# Reading a minibinder interface on a bacterial methyltransferase, edit by edit

The feature to notice first on this target is a tyrosine in a loop, with acidic residues close by in the sequence. The target is a bacterial methyltransferase (the sequence may be one domain of it), and the binder is a 90-residue minibinder.

Target sequence: MKKIRPTSGKVKQALFNILYDITGESFLDLFAGTGEIGLTAVKKGASQVIFVEKDRKRAEQIKKKVSKYTQNFKVITADAIKFLKNYKKEAFDIIFADPPYDYKDYEKLIDLALEKLSENGVFILEHRSDRHFGADEERTYGDTTLSFWRKA

Starting binder sequence: QTPLTPEDIRRLRRQFGIDGDSDAHPDLNRAFLDYLRNGVPADSPAAAEAAMAGLSAEDARRFRRRRAFLYFEAWRSGLSAEEVADRLLQ

A model of the two together, with the target as the first chain:
Amino acid sequence: MKKIRPTSGKVKQALFNILYDITGESFLDLFAGTGEIGLTAVKKGASQVIFVEKDRKRAEQIKKKVSKYTQNFKVITADAIKFLKNYKKEAFDIIFADPPYDYKDYEKLIDLALEKLSENGVFILEHRSDRHFGADEERTYGDTTLSFWRKA
Amino acid sequence: QTPLTPEDIRRLRRQFGIDGDSDAHPDLNRAFLDYLRNGVPADSPAAAEAAMAGLSAEDARRFRRRRAFLYFEAWRSGLSAEEVADRLLQ
């Protein structure tokens, strides 16, 4: 099974209800997949959205889809951890990660993502509900959990 | 839901420039304090935009981030943003 599973409509709706007003915020979609989460951030007024997707074909499709709505975005064809290690520019206000179900590097991902948050930023991890990673807050939607870390 | 503790209140007051010892962002701190008092009860994007009038682009970005964080703390504690603001202004 090599197909990605996009975030469910219910989980996406809950995420953006929790985030509330993201006008002018920078947004990082670390495992962009179809780009639906980052595109929703664009539509809700995020000012700088970066999509990270390691599959080149999916990355090109994200670029085509998002360019219909804005020119102020970037799509980076890269592994998420490699991207985070190499990224040396301004921190992100919001970082979202929905890694595949068999992902093994959760602790490293979380540590690196937290390093790249701006002051008062939030990191959101979508994962299976049978896992727990010590988040500041969790919300469970059936088999899927959103975990939230904030940076003071 | 995670209750808003006295430690959370102290942290938020420092983060929002209410109890901070630093004058790093005086215009921002003044604008955000006024927003907590007068803008949050209106609960509108227009009130937030009015509160940011005259801020530099950088301070406006910081204002938006503080506002987003206020609503996140309200969400996680089960309070309204107005209730959180009231507690911060005690």

That tyrosine is the target's Y20. Around it the site is mixed: acidic D21, E25, D93, D136 and E137, basic R139 and R150, polar N120, and nonpolar I18 and F148. The starting binder covers it mostly with helix 4, helped by helix 1 and a loop residue, T2.

Everything here is computed: the structures are models, and each outcome is a predicted shift in binding that nobody has measured. Each round edits the best design so far, called the template.

## Helix 4 and the Y20 loop

Round one tries A68→N + F69→H + Y71→H, all on the binder's helix 4. Computed for this trio: tighter binding to the target, so it becomes the template. A68 hardly reaches the target's D21 and E25, whereas N68 hydrogen-bonds to E25 and to the backbone of D21. F69 packs against N120 and R150; H69 keeps that packing and adds a hydrogen bond to N120. Y71 packs on Y20, and H71 does the same while also hydrogen-bonding to it. There are costs elsewhere, since binder E73 loses its salt bridge with R150 and Q15 its hydrogen bond to N120. My inference is that polar side chains suit this polar stretch, but the three edits arrive together, so none can claim the credit.

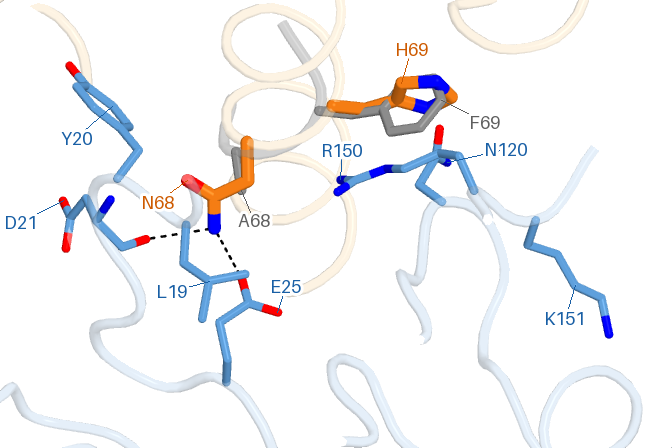
A68→N and F69→H in close-up, with the old side chains in gray, the new ones in orange and target residues including D21, E25, N120 and R150 in blue. Each close-up shows one of several predicted models, with close polar atoms joined by dashes; the description keeps to bonds found in a majority of the models.

The next round is a single edit, D43→N, in a binder loop. In the presence of D43→N, binding to the target appears enhanced, and the edit is carried forward. The contacts don't explain this well: D43 hydrogen-bonds to Y20, and N43 has no steady contact with the target at all. One possibility is charge. The edit removes a negative side chain from the neighborhood of Y20, whose sequence neighbor D21 is also negative.

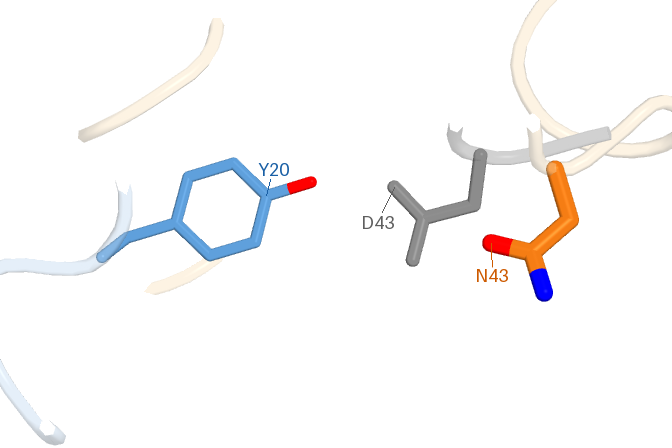
D43→N in close-up, drawn with the target's Y20.

## The binder's tail, helix 1 and the R150 side

Now Q1→M, at the very start of the binder. Per the run, this edit appears to be neutral, and the template stays as it was. Q1 only grazes the target's E137, and M1 only grazes E137 and R139. A side chain with so little contact before and after probably has little to gain or lose, whatever its chemistry.

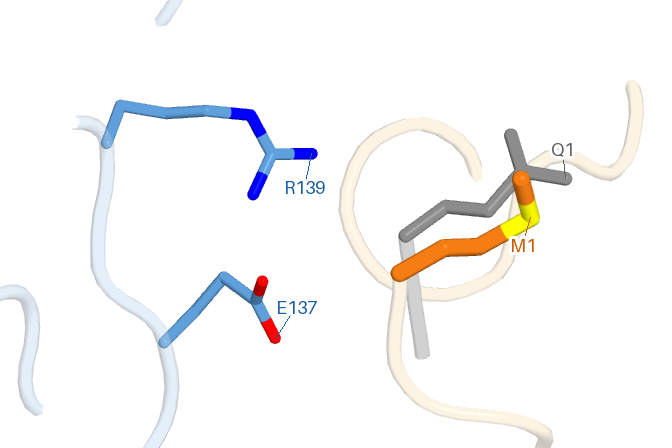
Q1→M in close-up, with the target's E137 and R139.

Next comes Q15→M + R64→K + N68→S, one edit on helix 1 and two on helix 4. Together they appear to impair binding to the target, so the template is kept. The contacts give little reason for it. M15 still packs on A152 and adds N120, K64 sits as loosely near T23 and E25 as R64 did, and S68 keeps the hydrogen bond to the backbone of D21. Binder R67 does trade its packing on D21 for a hydrogen bond to Y20. With three edits at once, the blame can't be assigned.

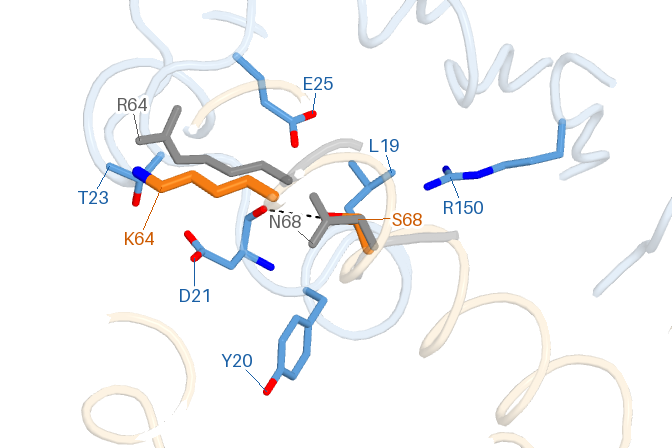
N68→S and R64→K in close-up, with target residues including Y20, D21, T23 and E25.

Position 69 on helix 4 comes up again, this time as H69→R. Computed for H69→R: weaker binding to the target, and the template doesn't change. R69 holds on to the hydrogen bond with N120 and the packing on R150. What's new is a positive charge close to R150, which is positive too. Repulsion between the two is the likely cost.

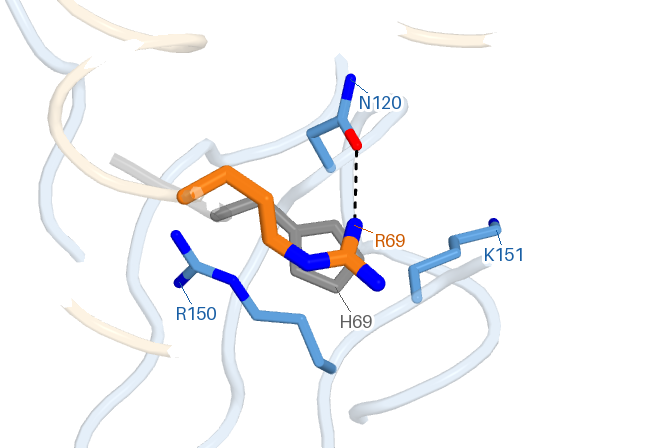
H69→R in close-up, with the target's N120, R150 and K151.

## The D93, D21 and N120 contacts

R65→F tests a helix 4 arginine that does several jobs. In the presence of R65→F, binding to the target appears greatly diminished, so the template stands. R65 forms a salt bridge with D93, hydrogen-bonds to the backbone of E119, and packs on D93, S118 and N120. With F65 the model no longer settles on a trustworthy pose, so there are no new contacts to read. Phenylalanine has size but no charge, and the lost partner for D93 is a reasonable explanation.

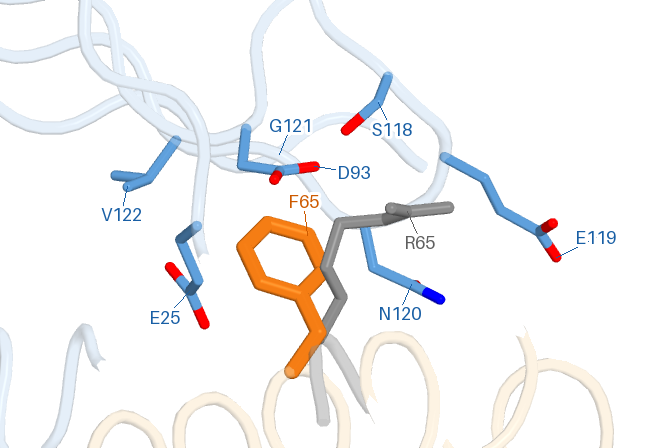
R65→F in close-up, with target residues including D93, S118, E119 and N120.

Further along the same helix, W75→D swaps a large aromatic for a small acid. Per the run, W75→D appears to compromise binding severely, and it isn't kept. W75 lies across I18, E137, R139 and F148. The D75 variant has no dependable pose, so its contacts can't be compared. The likely problem is that aspartate can't replace the broad nonpolar surface that tryptophan offers I18 and F148.

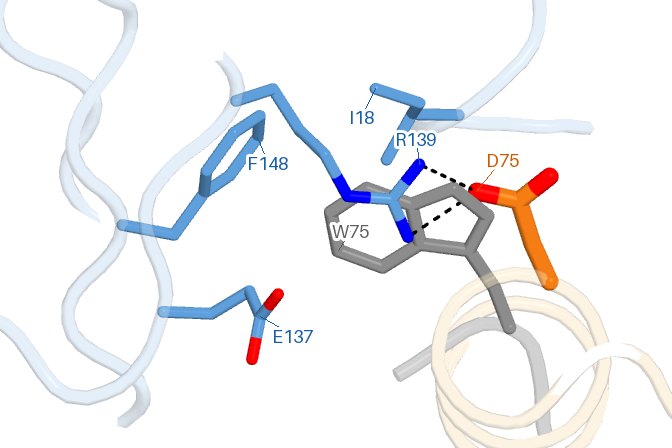
W75→D in close-up, with the target's I18, E137, R139 and F148.

R67→S goes back to the Y20 loop. The edit appears to impair binding to the target, by a large margin, and the template is retained. R67 packs on Y20 and D21 and forms a salt bridge with D21. S67 only brushes Y20. Although H69 picks up packing on N120, that doesn't make up the difference. Serine is short and uncharged, so D21 is probably left without its positive partner.

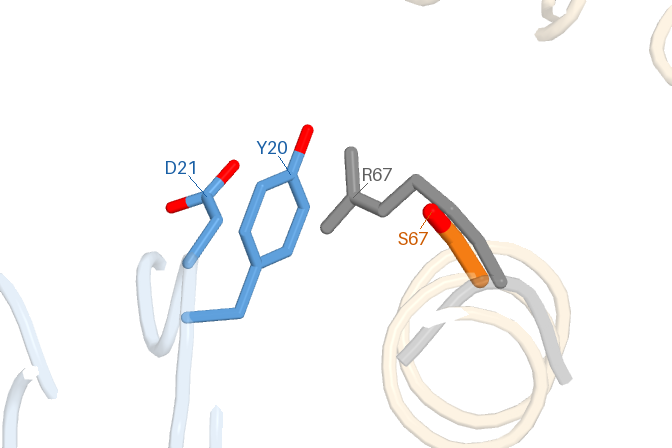
R67→S in close-up, with the target's Y20 and D21.

H69→F restores the residue the starting design had at this position, now in the newer template. Computed for H69→F: weaker binding to the target, so H69 stays. F69 packs on both N120 and R150, but it can't make the hydrogen bond to N120 that H69 makes. Binder R76 also loses its polar contacts with D136 and E137 in this model. The missing hydrogen bond is the simplest reading: packing alone doesn't seem to satisfy a polar asparagine.

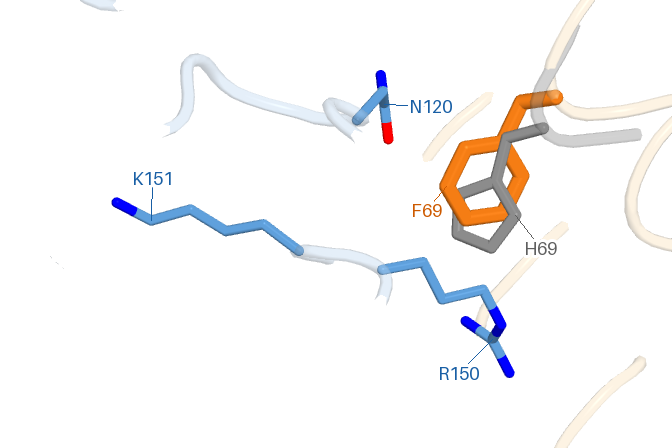
H69→F in close-up, with the target's N120, R150 and K151.

Another combination follows, R65→A + R66→N + F72→Y, all on helix 4. In the presence of these three, binding to the target appears diminished, and the template is unchanged. A65 keeps only faint contact with E25, N120 and R150, so the salt bridge with D93 is gone. N66 gains a hydrogen bond to N120, where R66 had only brushed it. Y72 packs on F148 and R150 just as F72 did. The loss at 65 is the most visible change, but this round can't separate it from the other two.

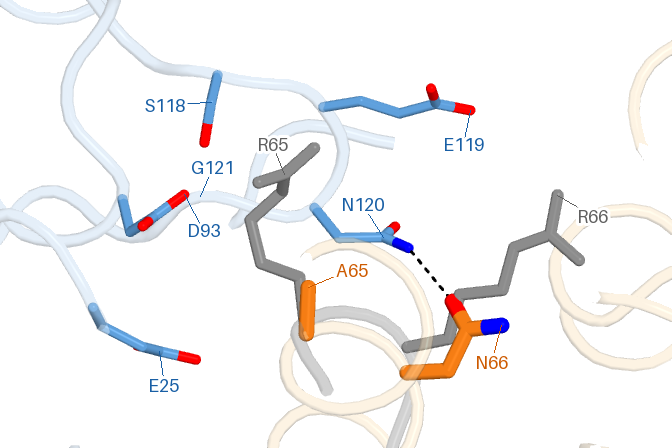
R65→A and R66→N in close-up, with target residues including E25, D93, E119 and N120.

## The E137 strand and the F148 face

F72→Y + W75→Y + R76→H reshapes the far end of helix 4. Per the run, the set appears to compromise binding, and the template remains. Y72 still covers F148 and R150 and adds E137. Y75 keeps I18 and R139 but loses E137 and F148. H76 spreads over I18, E137, R139 and F148, yet gives up the salt bridge with E137 and the hydrogen bond to the backbone of D136 that R76 makes. Packing is largely redistributed while a charge pairing disappears, which may be the cost, though the edits can't be untangled.

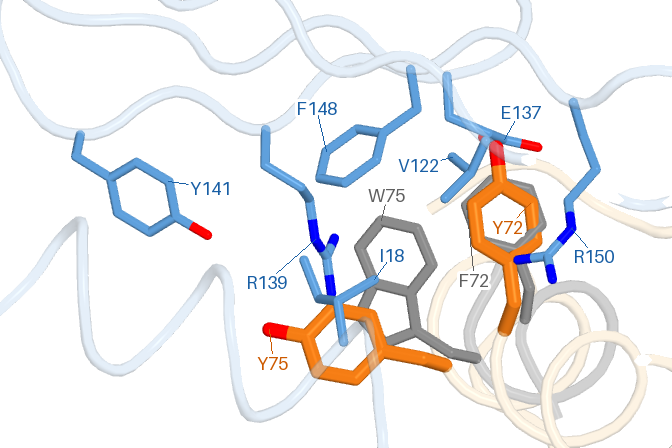
F72→Y and W75→Y in close-up, with target residues including I18, E137, R139, F148 and R150.

R66→P + R67→M + F72→E changes three helix 4 positions at once. The trio appears to impair binding to the target strongly, so nothing is carried forward. The model gives no reliable pose, and the new contacts are unknown. In the template, R67 pairs with D21, F72 packs on F148 and R150, and R66 hardly touches N120. M67 has no charge to offer D21, and the R67→S round suggests that losing this arginine can be costly by itself. Proline within a helix and an acid at 72 may add to the damage.

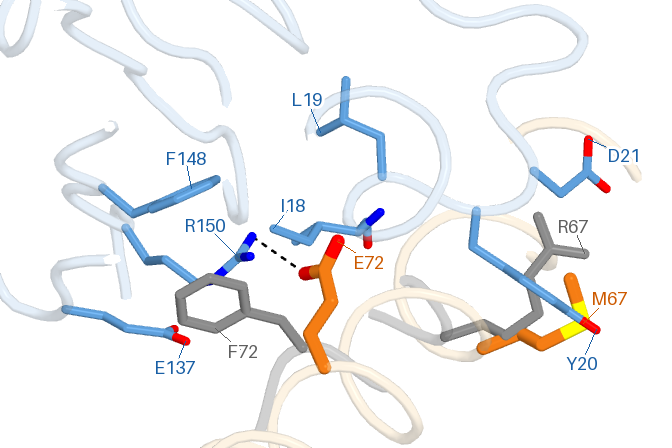
F72→E and R67→M in close-up, with target residues including Y20, D21, F148 and R150.

W75→R puts a long, positive side chain where tryptophan sits. Computed for W75→R: much weaker binding to the target, and W75 is kept. Again there is no pose worth reading. Aspartate and arginine carry opposite charges, yet both fare badly here, so the sign of the charge is unlikely to be the main issue. What they share is the loss of tryptophan's broad aromatic face over I18 and F148.

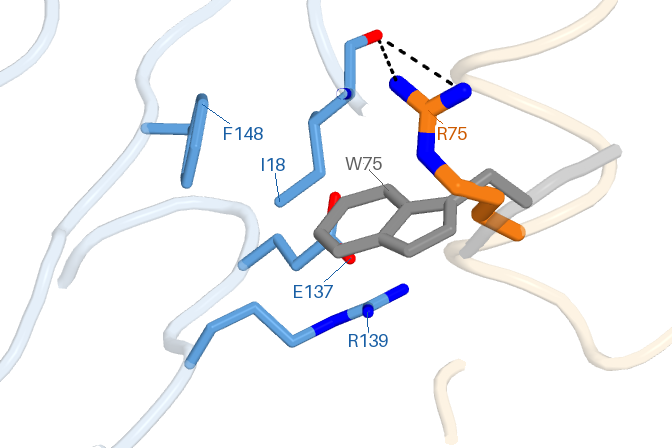
W75→R in close-up, with the target's I18, E137, R139 and F148.

R76→E reverses a charge beside the target's acidic strand. In the presence of R76→E, binding to the target appears sharply diminished, and the template holds. R76 forms a salt bridge with E137, packs on it, and hydrogen-bonds to the backbone of D136. The E76 model has no confident placement. A negative side chain facing D136 and E137 would be expected to repel them.

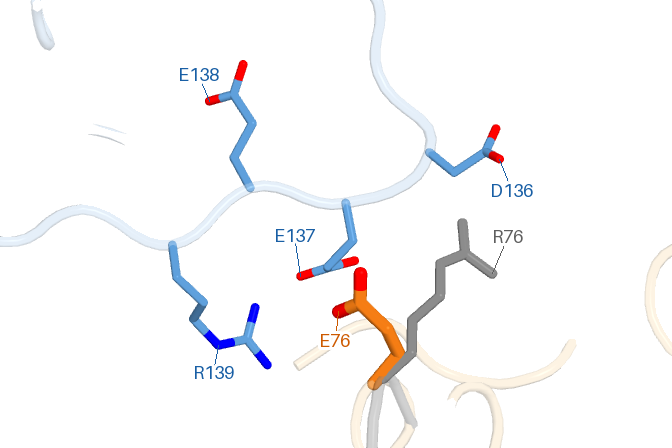
R76→E laid onto the earlier design's pose, with the target's D136, E137, E138 and R139.

R76→Q asks a milder question, removing the charge but keeping a polar side chain. Per the run, R76→Q also appears to compromise binding badly, so R76 stays. This pose is unreliable too. Since glutamine isn't repelled by E137 as glutamate would be, the shared problem is probably the missing positive charge.

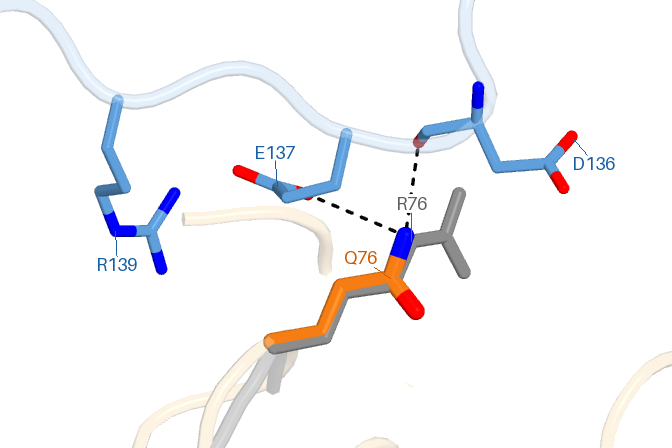
R76→Q in close-up, with the target's D136, E137 and R139.

## Back to D21, then helix 1

N68→D is a change of only a few atoms on helix 4. It appears to impair binding to the target, and the template is kept. N68 hydrogen-bonds to the backbone of D21. D68 loses that bond and places its negative charge near E25, which is negative as well. Repulsion in an already acidic corner is a fair inference.

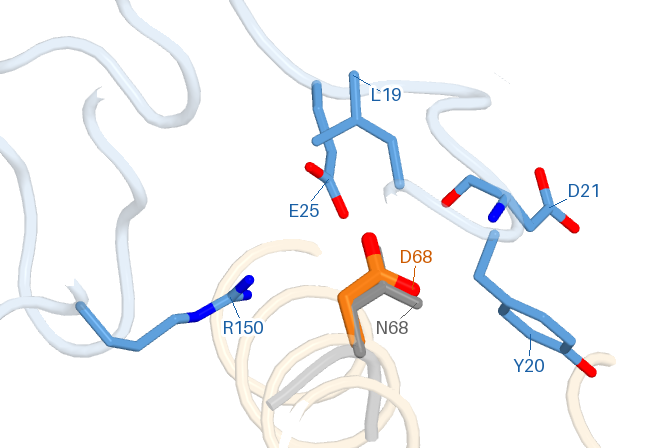
N68→D in close-up, with target residues including Y20, D21 and E25.

Q15→S shortens a polar side chain on helix 1. Computed for Q15→S: much tighter binding to the target, making this the new template. Q15 packs on A152 without a hydrogen bond, while S15 hydrogen-bonds to E119 and N120. Binder R11 now packs on A152, H69 adds packing on N120, and R76 adds packing on D136. The smaller side chain may simply fit better beside these polar residues.

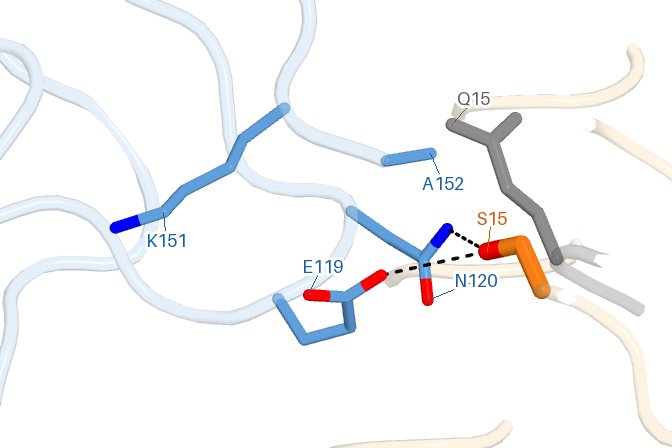
Q15→S in close-up, with the target's E119, N120, K151 and A152.

The best design overall is therefore this last template, which carries A68→N, F69→H, Y71→H, D43→N and Q15→S. Its binding is predicted to be far stronger than the starting design's.

Final binder sequence: QTPLTPEDIRRLRRSFGIDGDSDAHPDLNRAFLDYLRNGVPANSPAAAEAAMAGLSAEDARRFRRRRNHLHFEAWRSGLSAEEVADRLLQ

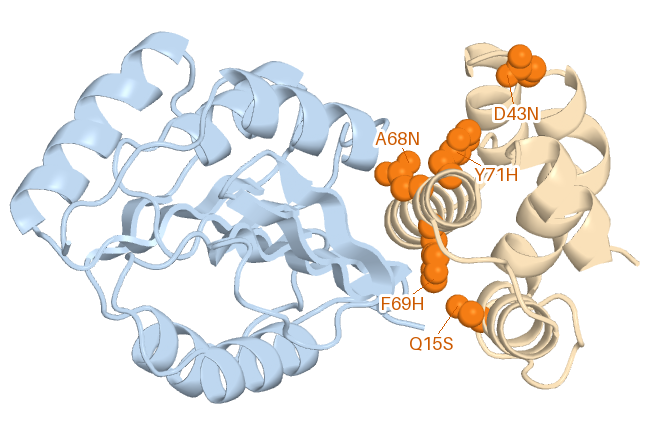
The whole final complex, with the target in pale blue, the binder in pale orange and the side chains that differ from the start as orange spheres.

## What this target wants from a binder

The predictions favor a helix that sets positive charges against the target's acids. R65 faces D93, R67 faces D21, and R76 faces E137. Single edits that remove the charge at any of these positions are predicted to cost a lot, so keep arginine at all three.

Between those charges, W75 should stay large and aromatic over I18 and F148. Aspartate and arginine both look poor there, and tyrosine was tried only in company. F72 packs on F148 and R150, but its edits always came with others, so keeping it is the cautious choice.

Around N120, the favored side chains are polar and uncharged. H69 is predicted to beat both arginine and phenylalanine, and S15 to beat glutamine. N68 looks better than aspartate near D21 and E25. H71 sits well on Y20, but its own contribution was never isolated.

Avoid adding negative charge near D21, E25 or E137, or positive charge near R150. Don't judge by contact alone, either: D43→N is predicted to help while losing its contact.